Designing a minibinder for a Chitinophaga DinB family protein

The target, a DinB family protein from Chitinophaga: MSISAAIPPNCIIVHNAKQGIMSTQTENIAIAQTKQIISQLLTTWNTNTNRVTAFFNKYEDDFYLQEVAPGRSRAIYLLGHLVASNDGLLSLFGISEKLYPQLEELFLTNPDKAFNEYPSPAELREYWKKVSSTLADHFSKMEPSDWLSRHTKVSEEDFAKEPHRNKLNVLVSRAGHISYHMGQLVFLEKKEPAF

The starting binder, 84 residues long: GKYSDADVNAVLEEVAKYMKSKVTEKFLEQLRELLRQYFKAYEEGDGERMRKVSKKIYRLAEKFADFPAMLFDVIWENVQEFLQ

Here is the predicted structure of the unmutated complex.
Amino acid sequence: MSISAAIPPNCIIVHNAKQGIMSTQTENIAIAQTKQIISQLLTTWNTNTNRVTAFFNKYEDDFYLQEVAPGRSRAIYLLGHLVASNDGLLSLFGISEKLYPQLEELFLTNPDKAFNEYPSPAELREYWKKVSSTLADHFSKMEPSDWLSRHTKVSEEDFAKEPHRNKLNVLVSRAGHISYHMGQLVFLEKKEPAF
Amino acid sequence: GKYSDADVNAVLEEVAKYMKSKVTEKFLEQLRELLRQYFKAYEEGDGERMRKVSKKIYRLAEKFADFPAMLFDVIWENVQEFLQ
Repeated sequence: MSISAAIPPNCIIVHNAKQGIMSTQTENIAIAQTKQIISQLLTTWNTNTNRVTAFFNKYEDDFYLQEVAPGRSRAIYLLGHLVASNDGLLSLFGISEKLYPQLEELFLTNPDKAFNEYPSPAELREYWKKVSSTLADHFSKMEPSDWLSRHTKVSEEDFAKEPHRNKLNVLVSRAGHISYHMGQLVFLEKKEPAF
Repeated sequence: GKYSDADVNAVLEEVAKYMKSKVTEKFLEQLRELLRQYFKAYEEGDGERMRKVSKKIYRLAEKFADFPAMLFDVIWENVQEFLQ
């Protein structure tokens, strides 16, 4: 009597392969879906940062000294604010210290016109370019698990209680922040009609 | 002065739309005092005091929000409404 017919190796292999295939298929689908979601959010981020870049390169320097509406922030302030805010992402993503910590007082902790001197549009364009390229380089190297890990300002204890406080959430909120200020900036292009 | 607790309360009401808990109440209580100080400094033309208080407002936002710069944006856009 052949014992191989009762419990052949391929019977065990078929069971393990079927269970492994189903488990691997489910994990592969979830990974692929997560990568697709991340890819779409990165496209939004890049669209938003490219829009800022285009806006900041479009006009003569004096254009950016205008308030976006009477009594509101000037374009140069909002652009510097985006530079300073995104520079903070280097720390939140664990990339490095801020590249331009001197911008914090001017553009994060104070409203516009709290100081007499501000960096020129040319200086802020350079800072924007450097911050944006540093972030883009790091983002291109991140795996899905990196995106779903906590950002550096949330402890592991707090992350366990609030698991949404991950790096992907930071990307989404900051893409929204860019779009928010672009919405303000475009009013400079839509001033009163010429007569 | 020309700025009152009603102006401060109007700012706080717009800020509260982002928060729903007793942590929100603690934040708003502390923000109320800082806004009173800011409006007083503005009325007096005291730029150095305004900058110090503004920094305290930002540091307060850092304690209560995952995205303090956006919370700070909301605060200042509403403050600017009353400074005009």

The site on the target combines a helical surface bearing His81, Arg174, His177, Tyr180 and His181 with several loops, including one around Arg72 and another running from Thr109 to Asn116. The binder faces it with helix 3, helix 4 and the loop between them. All structures and binding outcomes here come from prediction, and none has been measured. Each candidate is made from the parent, the best design so far, and compared with it.

1. What does Arg51Leu do in binder helix 3? Prediction: the modelled interaction gets much weaker. Arginine rests against target Asn110, Ala114 and Phe115 and hydrogen bonds to the Ala114 backbone. Leucine still touches the last two, but loses Asn110 and the hydrogen bond, while binder Gln80 leaves target Arg72. Hydrophobic contact alone seems insufficient at this loop.

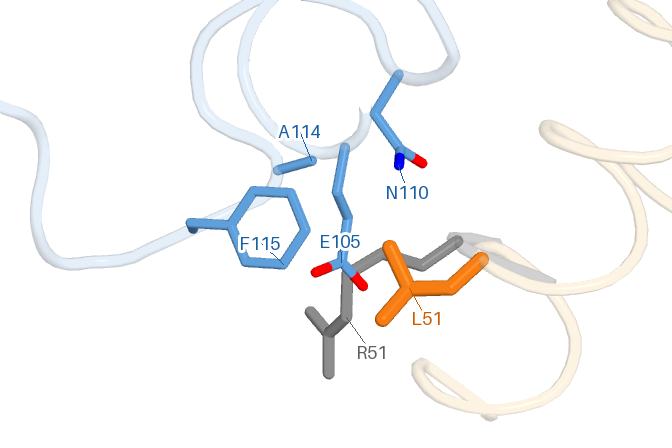
Arg51Leu beside target Asn110, Ala114 and Phe115, with the old side chain gray, the new one orange and target residues blue. Only one of the repeated predictions is pictured each time, with dashes for its possible hydrogen bonds; the description keeps to bonds found in a majority of the models.

2. How does Trp76Phe fare in helix 4? Prediction: it stabilizes the complex, and this candidate becomes the parent. Both rings lie against target Pro111, a common pairing for aromatic side chains. The smaller ring may fit more comfortably, although the unchanged contacts do not explain the gain.

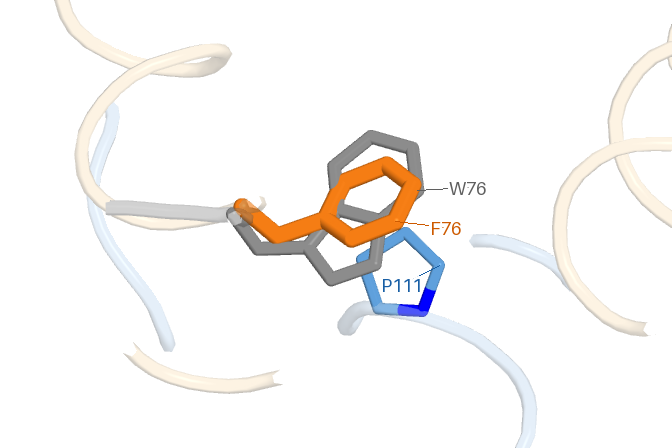
Trp76Phe next to target Pro111.

3. What follows from Phe67Tyr + Glu77Asp, in the connecting loop and helix 4? Prediction: the candidate is a poorer binder. Phenylalanine sits against target Ser173, Arg174 and His177; tyrosine gives up His177, touches Val170 and hydrogen bonds to Asn169. Binder Asp77 keeps the hydrogen bonds to target Arg72, Tyr180 and Gln184 and adds a salt bridge to Arg72, but the shorter side chain loses its packing against Tyr180. Either substitution could be responsible.

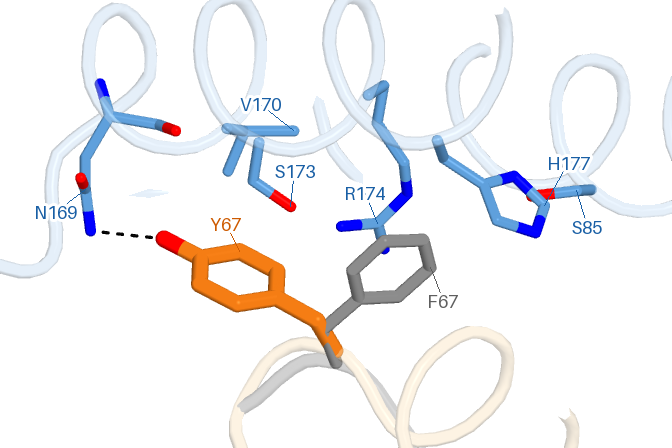
Phe67Tyr among target Asn169, Val170, Ser173, Arg174 and His177.

4. Does Gly47Arg in helix 3 change anything? Prediction: it is neutral, so the parent stays. Glycine has no stable contact, whereas arginine hydrogen bonds to target Asn116 and the backbones of Lys113 and Ala114. The cost of ordering a long, flexible side chain may offset these new bonds.

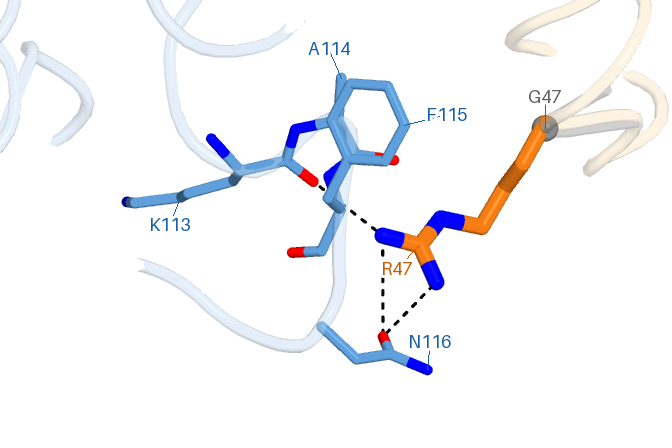
Gly47Arg alongside target Lys113, Ala114, Phe115 and Asn116.

5. What about Gln80Glu in helix 4? Prediction: the modelled interaction is about as strong as before, and the substitution is not kept. Glutamate preserves the contact with target Arg72 and adds a salt bridge. Binder Glu81 already pairs with that arginine, so a second acid may have little to add.

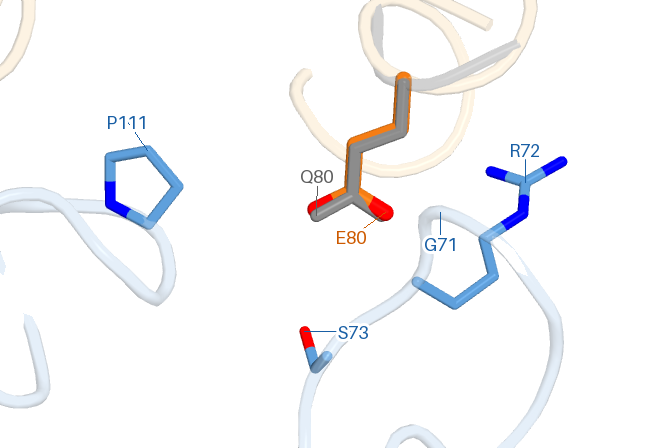
Gln80Glu near target Gly71, Arg72 and Ser73.

6. How does the complex respond to Arg51Tyr + Phe72Ile, in helices 3 and 4? Prediction: this candidate is far less likely to bind, by the model. In the parent, both positions touch target Asn110, with the arginine also holding Ala114 and Phe115 and the phenylalanine covering Thr109. The candidate cannot be placed reliably, so its contacts are unknown. Disturbing two grips on one loop may be the cause.

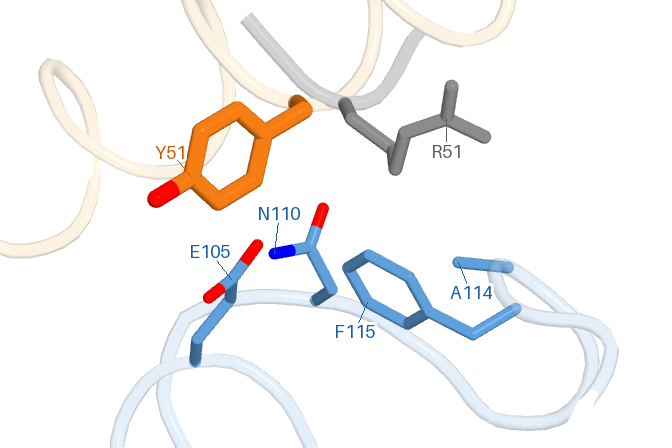
Arg51Tyr with target Asn110, Ala114 and Phe115.

7. What is the effect of Phe67Ile in the connecting loop? Prediction: it strongly destabilizes the complex. Isoleucine still meets target Ser173 and Arg174 but no longer reaches His177, and binder Glu77 and Gln80 lose contacts with target Arg72. A branched aliphatic group apparently cannot replace a flat ring against these arginine and histidine side chains.

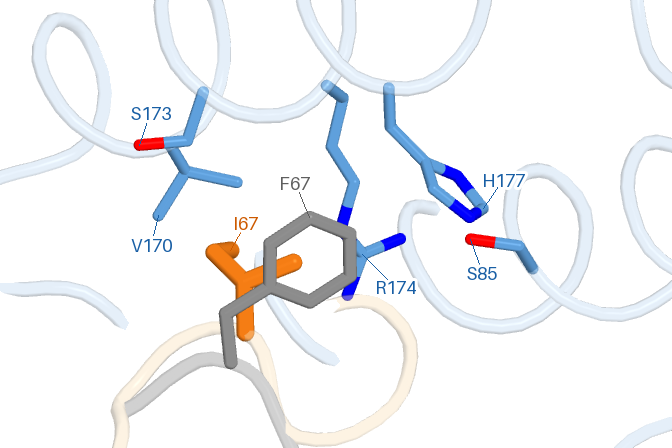
Phe67Ile facing target Ser173, Arg174 and His177.

8. Where does Ser54Leu, in helix 3, leave the design? Prediction: it is a much poorer binder, with no dependable bound arrangement. Serine nestles against target Asn110 and hydrogen bonds to the backbone of Thr109. Leucine has no hydroxyl to make that bond and is probably too bulky for so close an approach.

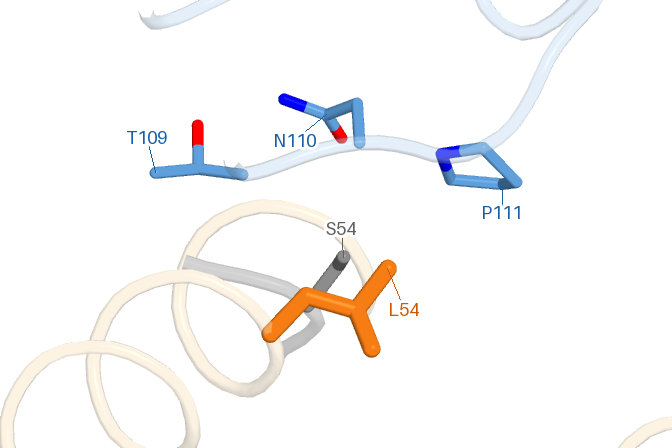
Ser54Leu beside target Thr109, Asn110 and Pro111.

9. What comes of Arg59Tyr + Phe72Leu, in helices 3 and 4? Prediction: the modelled interaction gets weaker. Tyrosine replaces the salt bridge to target Glu104 with a hydrogen bond. Leucine retains target Thr109 but loses Asn110, and binder Glu77 loses its backbone bond to target Arg72. Reduced coverage of the loop is a plausible cause, though the pair does not separate the two effects.

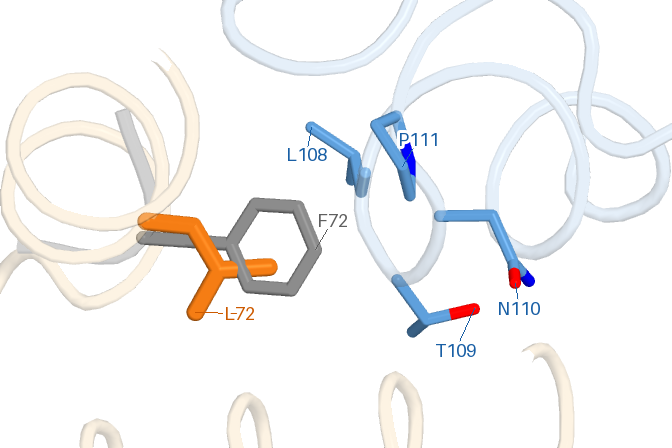
Phe72Leu near target Leu108, Thr109, Asn110 and Pro111.

10. How does Arg59Lys in helix 3 compare with the parent? Prediction: it is about equally likely to bind, and arginine stays. Lysine keeps the positive charge but makes no lasting contact, so the salt bridge to target Glu104 disappears. That bridge therefore appears to contribute little, which hints that position 72 matters more in the previous candidate.

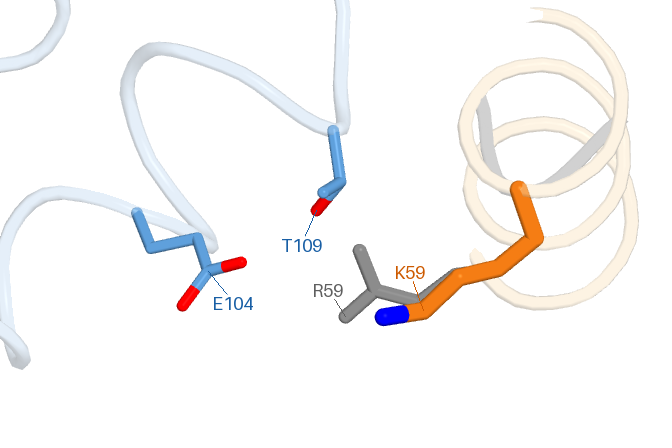
Arg59Lys with target Glu104 and Thr109.

11. What happens with Phe67Asn + Gln80Arg, in the connecting loop and helix 4? Prediction: the pair is deleterious. Asparagine hydrogen bonds to target Ser173 and Arg174, but of the ring's packing only that against Arg174 survives. Binder Arg80 leaves target Arg72 for a hydrogen bond to the Gly71 backbone. Both the missing ring and the proximity of like charges could contribute.

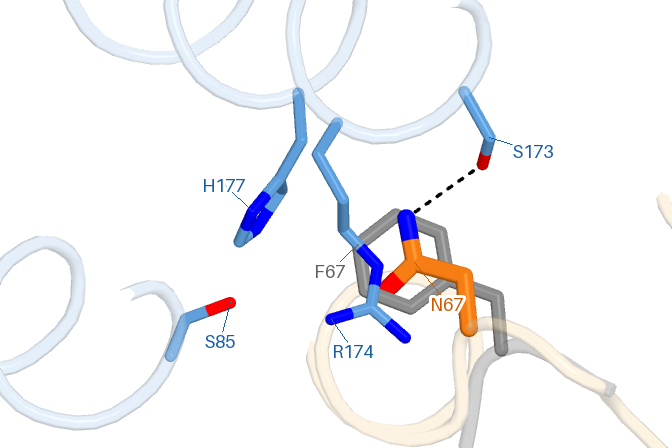
Phe67Asn among target Ser173, Arg174 and His177.

12. How do Ala69Tyr + Glu77Leu act together in helix 4? Prediction: they greatly destabilize the complex. Alanine only grazes target His81, Ser85 and Leu108. Tyrosine instead leans on target Arg174, while binder Phe67 loses both that residue and His177, which suggests crowding. Binder Leu77 keeps the backbone bond to target Arg72 but forfeits the contacts with Tyr180 and Gln184. The damage cannot be assigned to one substitution.

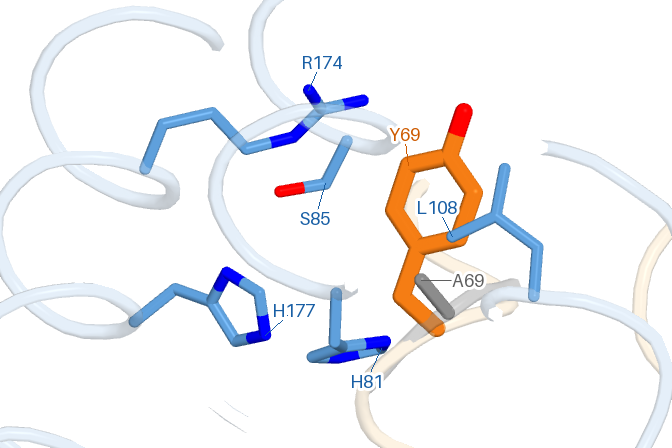
Ala69Tyr surrounded by target His81, Ser85, Leu108, Arg174 and His177.

13. What results from Arg59Thr + Phe67Asp, in helix 3 and the connecting loop? Prediction: the candidate is less likely to bind. Threonine drops the bridge to target Glu104. Aspartate forms a salt bridge with target Arg174 and a hydrogen bond to His177, but loses the ring's packing against Ser173 and His177. Since Arg59Lys tolerates losing its bridge, the ring is the likelier cause. Polar bonds may partly compensate, as they cannot with Phe67Ile.

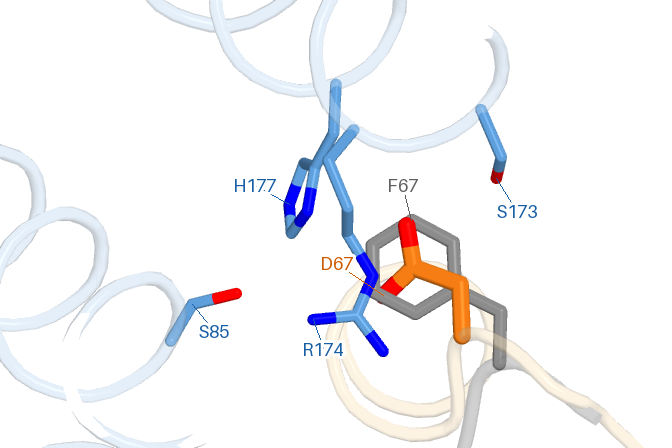
Phe67Asp next to target Ser173, Arg174 and His177.

14. Does Phe82Val, late in helix 4, make a difference? Prediction: it is beneficial and is carried into the new parent. Neither side chain touches the target consistently, although binder Gln84 gains a hydrogen bond to the backbone of target Pro70. The effect is presumably indirect, perhaps through how the end of the helix settles.

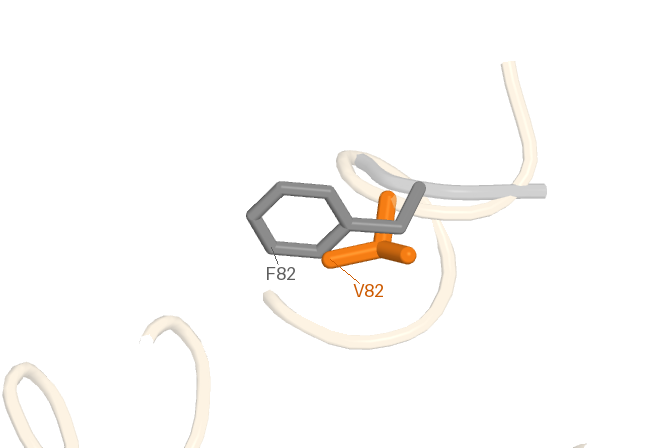
Phe82Val, with no target residue near enough to draw.

15. What do Lys20Gly + Gly47Arg, in a binder loop and helix 3, do together? Prediction: the modelled interaction gets stronger, and both pass into the parent. Position 20 has no stable target contact before or after. Binder Arg47 again bonds to target Lys113, Ala114 and Asn116. Because Gly47Arg alone is neutral in an earlier parent, the gain may reflect glycine's freedom in the loop, the combination or the changed background.

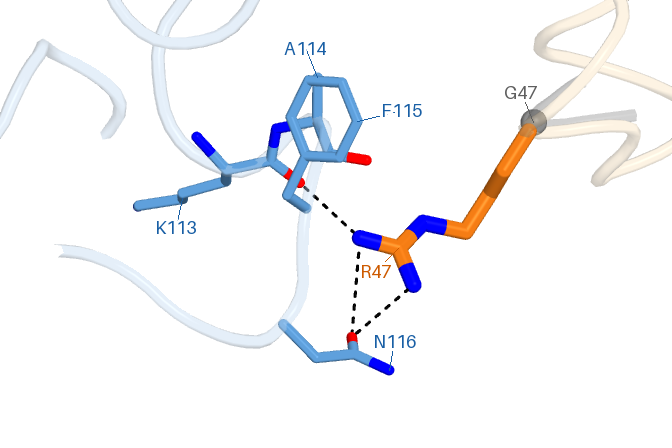
Gly47Arg beside target Lys113, Ala114, Phe115 and Asn116.

16. How does Tyr58Phe + Asp73His, in helices 3 and 4, turn out? Prediction: it gives a poorer binder. Phenylalanine preserves tyrosine's packing against target Leu108 and Thr109. Aspartate hydrogen bonds to target His81, His177 and His181, whereas histidine merely rests against Tyr180 and His181. Losing that network is the more likely explanation, though neither substitution is tested alone.

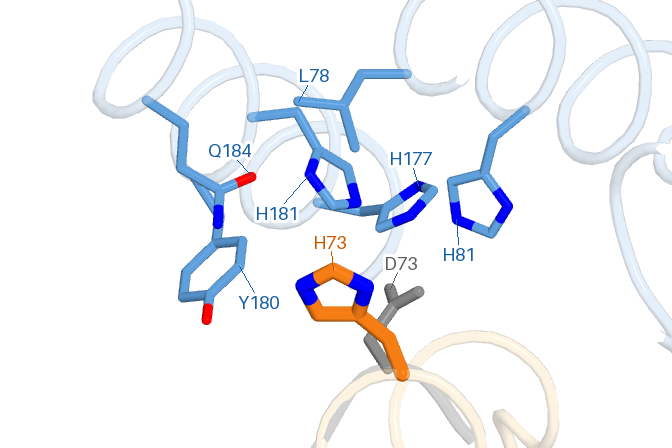
Asp73His among target His81, His177, Tyr180 and His181.

17. What does Met50Val do in helix 3? Prediction: it is neutral, and the parent keeps methionine. Both side chains only brush target Asn110, so this swap seems to alter little that the target can sense.

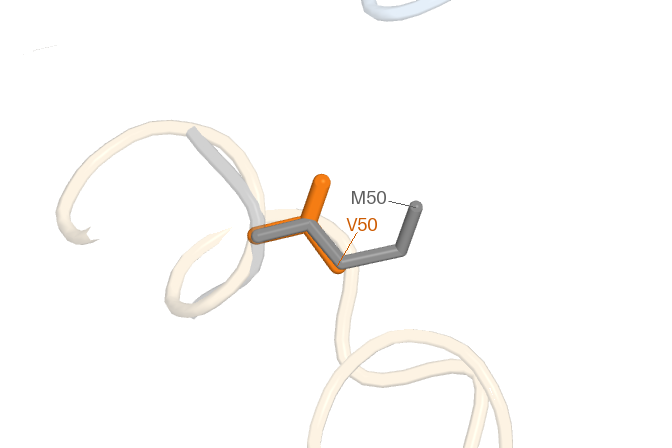
Met50Val, with no target residue close enough to show.

The best design overall carries Lys20Gly + Gly47Arg + Trp76Phe + Phe82Val. It is a far better predicted binder than the start, and its interface is modelled with confidence.

Its sequence: GKYSDADVNAVLEEVAKYMGSKVTEKFLEQLRELLRQYFKAYEEGDRERMRKVSKKIYRLAEKFADFPAMLFDVIFENVQEVLQ

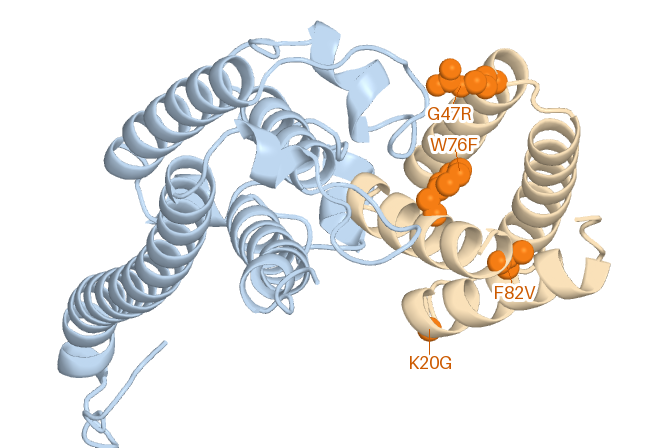
The whole final complex, with the target pale blue, the binder pale orange and the side chains that differ from the start as orange spheres.

Along the target's Thr109 to Asn116 loop, the predictions favor a binder that combines packing with hydrogen bonds to the backbone: arginine at 51 and a small serine at 54, supported by aromatic rings at 58 and 72. At 76 they prefer phenylalanine to tryptophan against target Pro111. On the target's helices, they favor binder Phe67 against Arg174 and His177. Paired substitutions also suggest keeping binder Asp73 for the target's histidine cluster and binder Glu77 for target Tyr180 and Gln184.

Away from direct contact, the predictions favor binder Val82, and Gly20 when accompanied by Arg47 at the interface. Salt bridges from binder positions 59 and 80 appear optional. The changes to avoid, by the model, are leucine at 51 or 54, replacing the phenylalanine at 67, and probably bulk at 69 or an aliphatic residue at 72.